# Nanobody substitutions against phosphocarrier protein HPr

The target is phosphocarrier protein HPr from the Terrabacteria group.

Target sequence: MYTEKIVIKNKTGLHARPASELVELSSKFQSEIILMVEDDDEVNAKSIISVLSGGIMPDTEVLLQVEGTDEKEAGAALSEFLHNLPD

Starting nanobody, numbered sequentially along its chain: QLQLVETGGGLVKPGGSLRLSCVVSGFTDDGYYMAWVRQAPGKELEWVSSIRSSNGKTYYEDSVKGRFTISTDNAKNTLYLQMSSLKPEDTAVYYCAREGKRGSAYEYWGQGTQVTVSS

All structures and changes in binding described here are computed, not measured.

## R52N + Y59F

In the starting reference, binder Arg52 forms a salt bridge with target Asp41 and hydrogen-bonds to the target's Glu42 backbone, while binder Tyr59 hydrogen-bonds to Asp41. What do asparagine and phenylalanine change?

Result: Predicted binding is about the same, and the reference stays. Asn52 hydrogen-bonds to target Asp41 and Phe59 rests against target Gly55, perhaps offsetting the lost contacts.

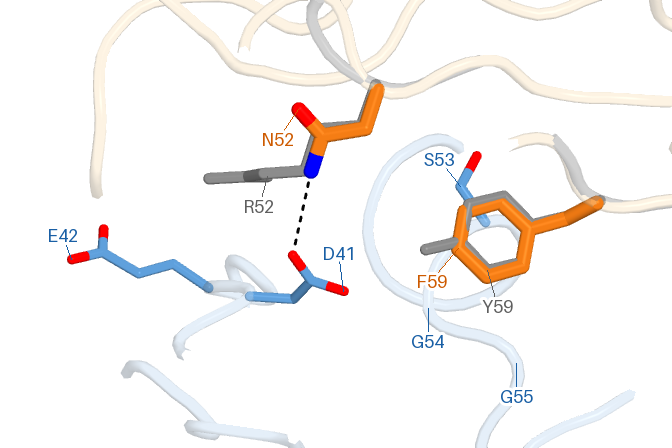
R52N + Y59F, with old side chains gray, new ones orange and target residues, including Asp41, Glu42 and Gly55, blue. Throughout, dashed lines are the polar contacts of just the one model drawn; the text goes by what most predictions agree on, which may be fewer bonds.

## K101R + S104R

Binder Lys101 grazes target Asn44, to which binder Ser104 makes a backbone hydrogen bond. How does arginine fare at both positions?

Result: The variant ranks lower. Both contacts persist, but binder Arg102 stops packing against target Glu42, suggesting that the larger neighbors disturb it.

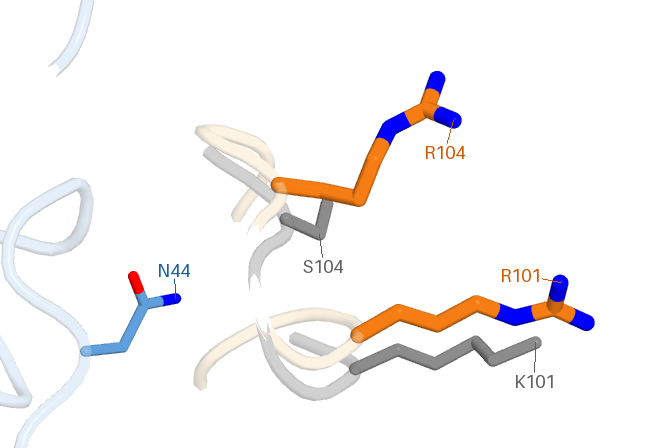
K101R + S104R beside target Asn44.

## K57E + R102Q

Binder Lys57 forms salt bridges with target Asp39 and Asp41, and binder Arg102 with target Glu32 and Glu42. What happens with glutamate and glutamine?

Result: The predicted effect is strongly negative, and no reliable binding pose emerges. Reversing one positive charge and removing another probably suits this acidic surface poorly.

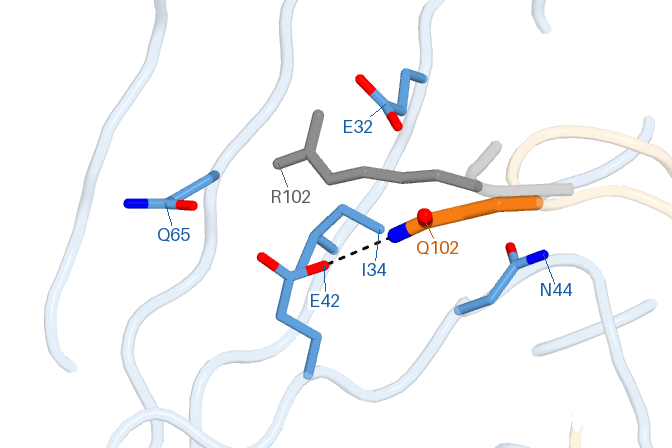
R102Q near target Glu32, Ile34 and Glu42.

## S50L + E107T

Binder Ser50 hydrogen-bonds to target Ser53, and binder Glu107 to target Ser47 and the backbone of Ile48 and Ile49. What do leucine and threonine do here?

Result: They are predicted to impair binding greatly, leaving the nanobody's placement uncertain. Leucine lacks a hydroxyl, and threonine may be too short to reach glutamate's partners.

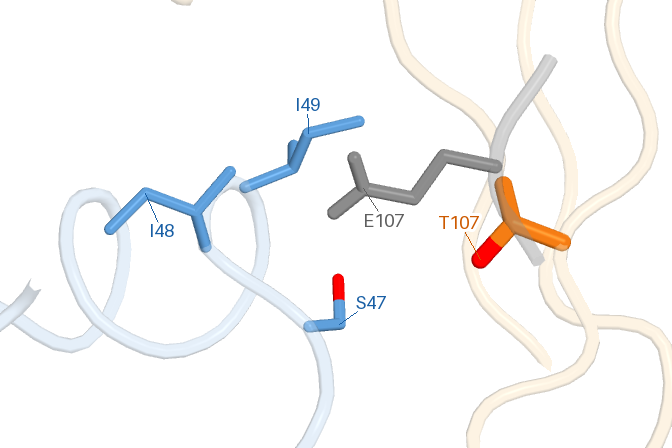
E107T beside target Ser47, Ile48 and Ile49.

## E99D + E107D

Binder Glu99 hydrogen-bonds to target Ser50, and binder Glu107 to the target's Ser47–Ile49 stretch. What if both shorten to aspartate?

Result: The modelled interaction gets stronger, and this variant becomes the reference. Asp99 keeps its hydrogen bond and adds packing against target Ile49 and Ser50. Asp107 still bonds to target Ser47 but loses the backbone bonds, while the backbone of binder Lys101 gains one to target Asn44. Shorter acids may let the CDR3 loop sit closer.

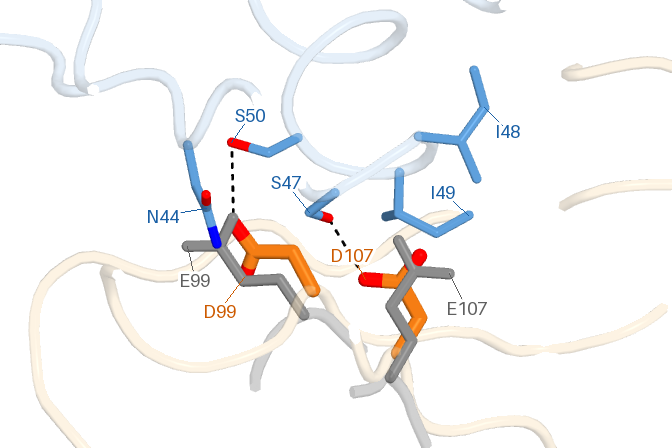
E99D + E107D near target Ser47, Ile49 and Ser50.

## Y33N + G100L

Binder Tyr33 lies against target Ser50, Ser53 and Gly54, and binder Gly100 brushes target Asn44 and Ser47. How do asparagine and leucine compare?

Result: This variant ranks far lower. Both new residues make only glancing contact, binder Asp99 and Lys101 lose their hydrogen bonds, and binder Trp109 stops packing against target Ile49. The missing ring, added loop bulk or both may be responsible.

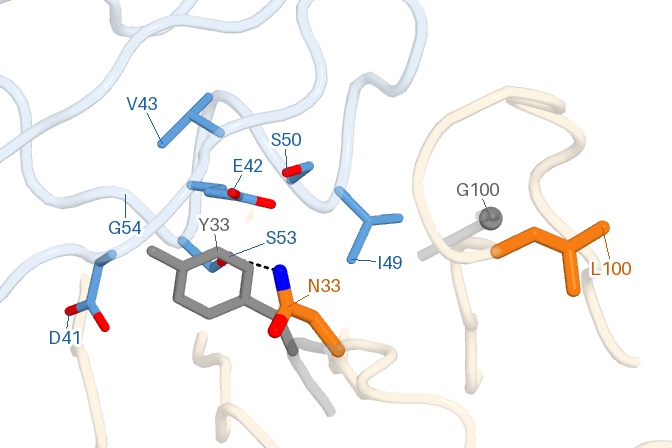
Y33N + G100L near target Ile49, Ser50 and Ser53.

## R52Y + R98W

Binder Arg52 pairs with target Asp41, while binder Arg98 hardly reaches target Ile49. What if both turn aromatic?

Result: The pair is predicted to weaken binding. Tyr52 packs against target Asp41 and keeps the bond to the Glu42 backbone, and Trp98 remains peripheral. Losing the salt bridge without a replacement hydrogen bond to Asp41 may contribute.

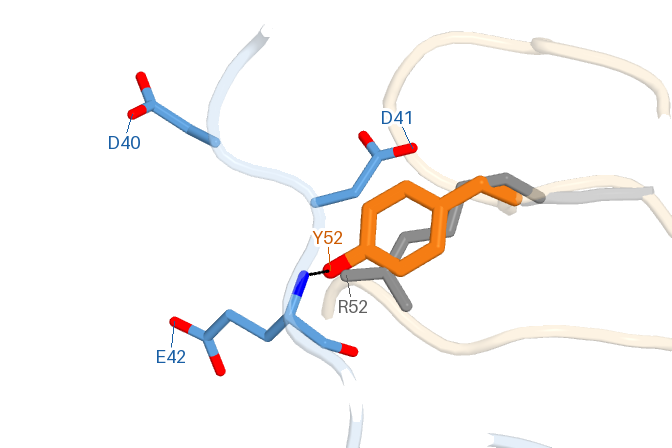
R52Y beside target Asp40, Asp41 and Glu42.

## A105P + D107E

Binder Ala105 skims target Ser27 and Lys46, and binder Asp107 contacts target Ser47 and Ile49. What follows from a proline and a return to glutamate?

Result: The modelled interaction gets weaker, although Glu107 regains bonds to the backbone of target Ile48 and Ile49. The contacts do not explain the decline.

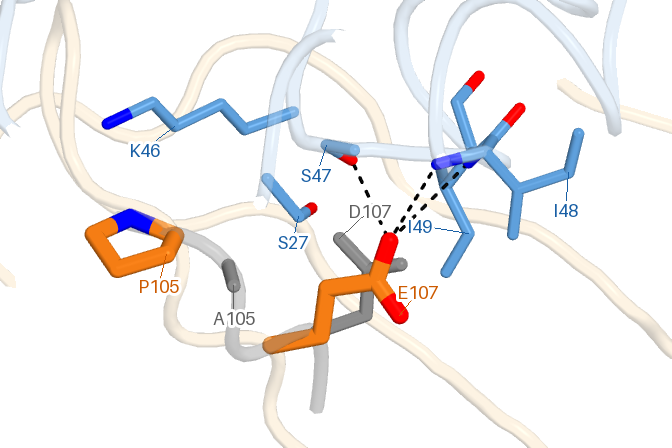
A105P + D107E near target Lys46, Ser47 and Ile49.

## S104M + D107M

The backbone of binder Ser104 hydrogen-bonds to target Asn44, and binder Asp107 bonds to target Ser47. What do two methionines change?

Result: Predicted binding is much weaker. Met104 retains the backbone bond, but Met107 only packs against target Ile49, and binder Asp99 loses its bond to target Ser50. Hydrophobic contact seems a poor replacement for these polar links.

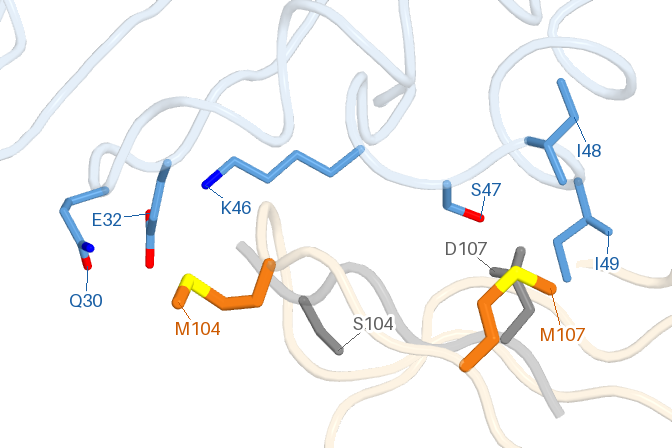
S104M + D107M near target Lys46, Ser47 and Ile49.

## R98K + D99R

Binder Arg98 grazes target Ile49, while binder Asp99 packs there and hydrogen-bonds to target Ser50. How do lysine and arginine fare?

Result: The variant ranks far lower and has no dependable pose. A long, positive side chain at 99 plausibly misfits a site occupied by a short acid, though neither substitution is tested alone.

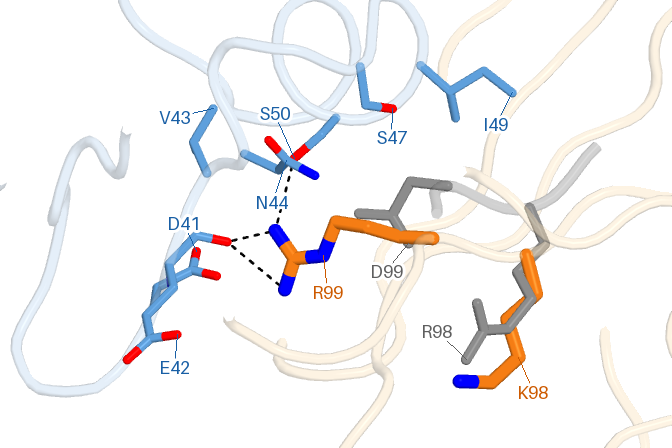
R98K + D99R near target Asn44, Ile49 and Ser50.

## Y33L + G103H

Binder Tyr33 covers target Ser50, Ser53 and Gly54, and binder Gly103 lightly touches target Glu32, Asn44 and Lys46. What happens with leucine and histidine?

Result: The predicted effect is negative. His103 gains a hydrogen bond to target Glu32, but Leu33 packs against only target Ser53, and binder Arg52, Lys57 and Asp99 lose polar contacts. The broad ring may help seat the surrounding interface.

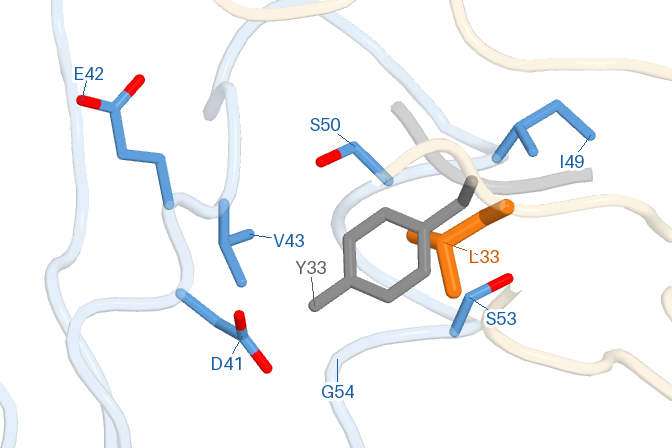
Y33L beside target Ser50, Ser53 and Gly54.

## R52G + D107E

Binder Arg52 engages target Asp41 and Glu42, and binder Asp107 meets target Ser47 and Ile49. What if the first side chain goes and the second lengthens?

Result: This is predicted to impair binding. Gly52 makes no lasting contact, and binder Lys101 loses its bond to target Asn44. The backbone bonds that Glu107 restores apparently do not compensate.

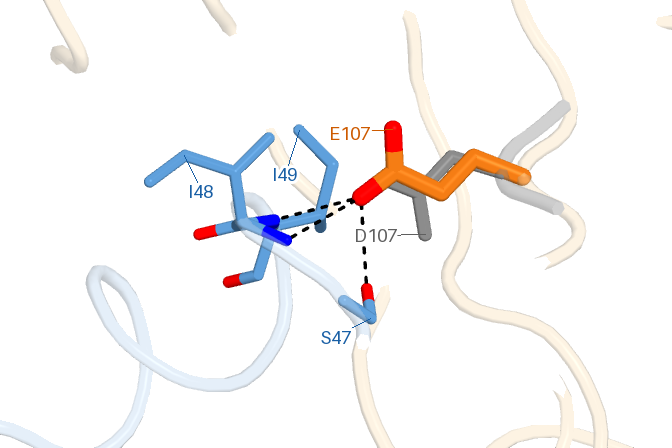
D107E beside target Ser47, Ile48 and Ile49.

## R98F + D107I

Binder Arg98 brushes target Ile49, and binder Asp107 hydrogen-bonds to target Ser47. How do hydrophobic replacements compare?

Result: The modelled interaction gets far weaker. Phe98 has no stable partner, and Ile107 keeps only the packing against target Ile49. Binder Asp99 picks up a bond to target Ser47, but other contacts loosen, again suggesting that position 107 favors an acid.

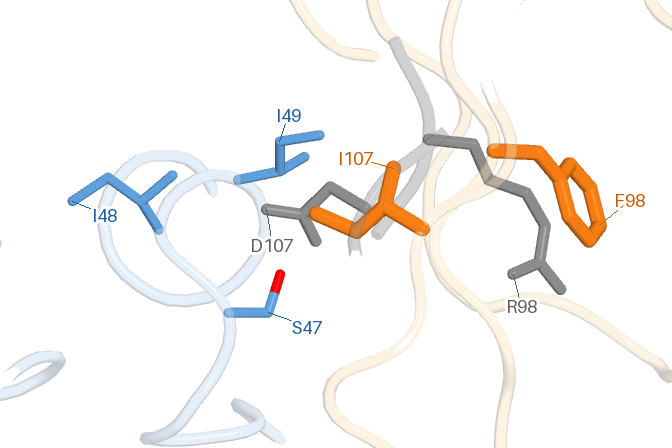
R98F + D107I near target Ser47, Ile48 and Ile49.

## A97F + R102M

Binder Ala97 sits against target Ile49, while binder Arg102 pairs with target Glu32 and Glu42 and rests on Ile34. What do phenylalanine and methionine do?

Result: They are predicted to weaken binding sharply, and no clear pose is found. Crowding at target Ile49 or loss of the salt bridges could account for this.

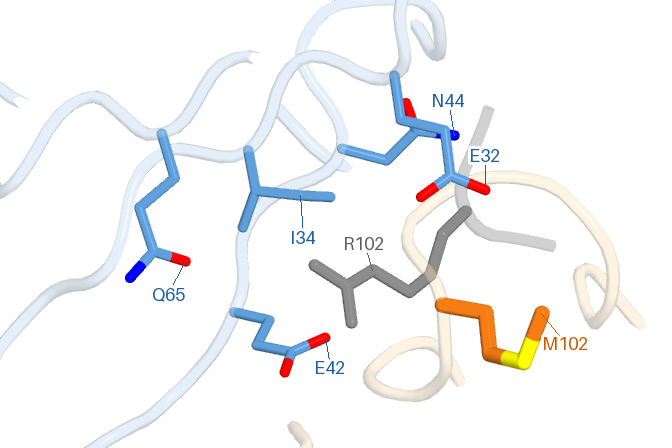
R102M near target Glu32, Ile34 and Glu42.

## S104R + D107R

Binder Ser104 and Asp107 hydrogen-bond to target Asn44 and Ser47, respectively. What if both become arginine?

Result: The variant ranks far lower, with its placement unresolved. The backbone NH groups around target Ile48 and Ile49 probably suit an acid at 107 better than a bulky hydrogen-bond donor.

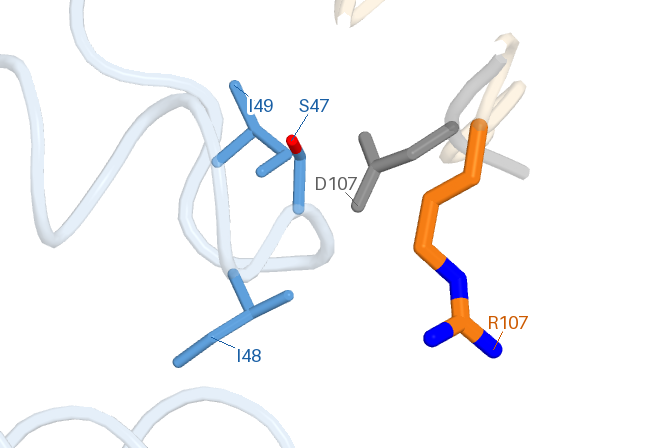
D107R laid onto the reference pose, beside target Ser47, Ile48 and Ile49.

## S53L + G100S

Binder Ser53 has no persistent target contact, and binder Gly100 only skims target Asn44 and Ser47. What follows from leucine and serine?

Result: The pair is predicted to improve binding and is carried into the new reference. Ser100 makes a backbone hydrogen bond to target Asn44, and binder Tyr32 gains contacts with target Glu42 and Asn44. Leu53 still has no steady partner, so the contacts point toward Ser100, but its effect is not isolated.

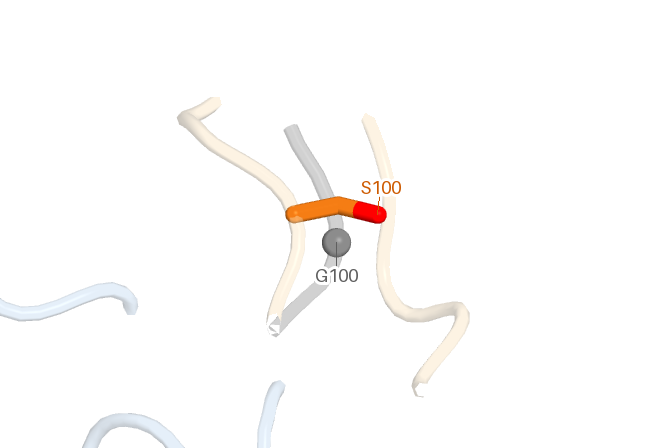
G100S, with no target residue close enough to be drawn.

## R52F + R102L

Binder Arg52 and Arg102 form salt bridges with target Asp41 and Glu42, respectively. How do phenylalanine and leucine fare?

Result: Predicted binding falls steeply, and the complex cannot be modelled with confidence. Nonpolar side chains would likely leave these target acids without partners.

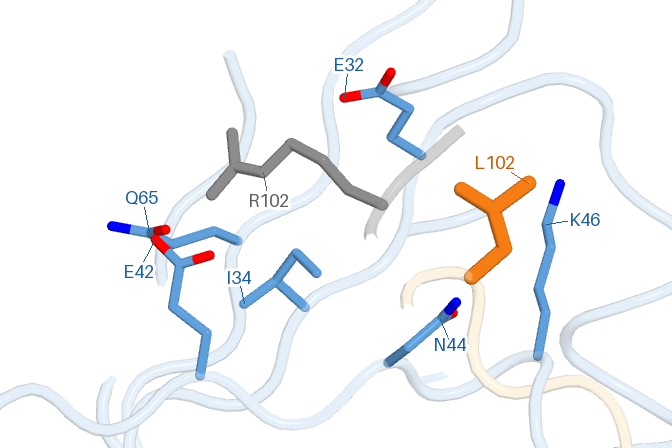
R102L laid onto the reference pose, near target Glu32, Ile34 and Glu42.

## Y33K + S104G

Binder Tyr33 rests on target Ser50, Ser53 and Gly54, and the backbone of binder Ser104 bonds to target Asn44. What do lysine and glycine change?

Result: The predicted effect is strongly negative, with no trustworthy pose. Lysine probably cannot reproduce the ring's flat packing, and glycine may loosen the loop.

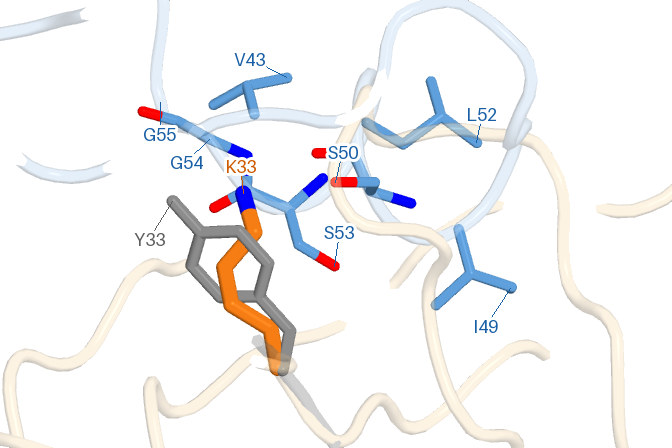
Y33K laid onto the reference pose, beside target Ser50, Ser53 and Gly54.

## N55H + R98V

Binder Asn55 hydrogen-bonds to target Asp41, while binder Arg98 scarcely meets target Ile49. What happens with histidine and valine?

Result: They are predicted to strengthen binding, and the variant becomes the reference. His55 keeps the hydrogen bond and packs against target Asp39 and Asp41, while Val98 stays peripheral. Binder Lys57 gains a salt bridge to target Glu38 and binder Ser100 a further bond to target Asn44, though binder Tyr32 loses its contacts. A closer fit to the acidic patch may explain the gain.

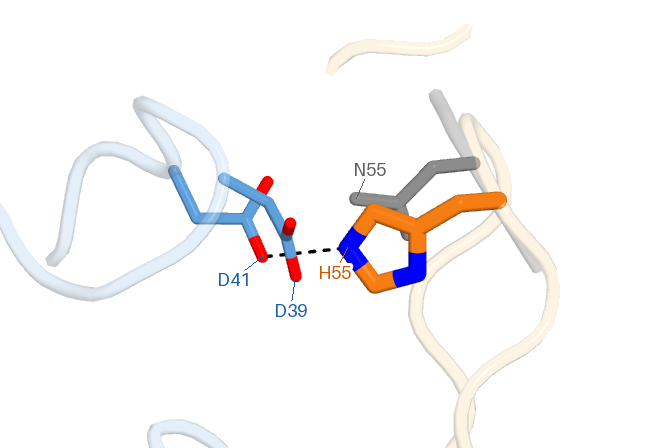
N55H beside target Asp39 and Asp41.

## The final design and what HPr asks of a binder

The best design carries S53L + N55H + R98V + E99D + G100S + E107D. It ranks far higher than the start, and its interface is predicted with confidence.

Final sequence: QLQLVETGGGLVKPGGSLRLSCVVSGFTDDGYYMAWVRQAPGKELEWVSSIRLSHGKTYYEDSVKGRFTISTDNAKNTLYLQMSSLKPEDTAVYYCAVDSKRGSAYDYWGQGTQVTVSS

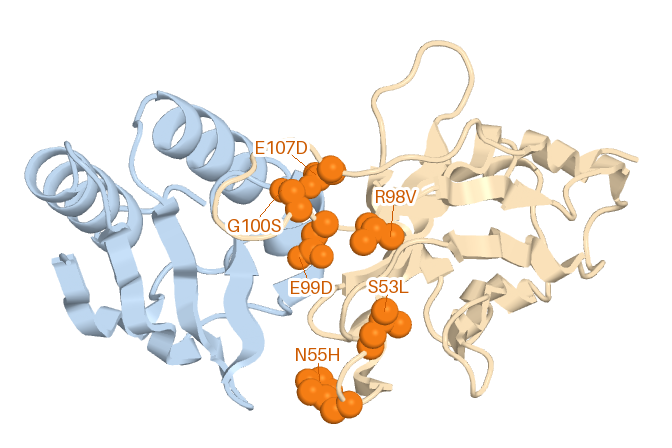
The final complex, with the target pale blue, the binder pale orange and side chains that differ from the start as orange spheres.

Because substitutions come in pairs, preferences at single positions are inferences. Opposite the target's acids, the predictions favor positive or hydrogen-bonding side chains: binder Arg102 for target Glu32 and Glu42, binder Lys57 for target Glu38, and binder Arg52 and His55 for target Asp41.

Around target Ser47 and Ser50, they favor short acids at binder positions 99 and 107. Target Asn44 is met by the binder's small, polar Ser100 and its backbone at 100, 101 and 104. Packing comes from binder Tyr33 and Ser50 on target Ser53, binder Trp47 on target Leu52, and binder Ala97 and Trp109 on target Ile49.

The predictions disfavor variants that remove the ring at binder position 33, neutralize 102, reverse the charge at 57, 99 or 107, put nonpolar side chains at 50, 52 or 107, or add much bulk at 97 or 100.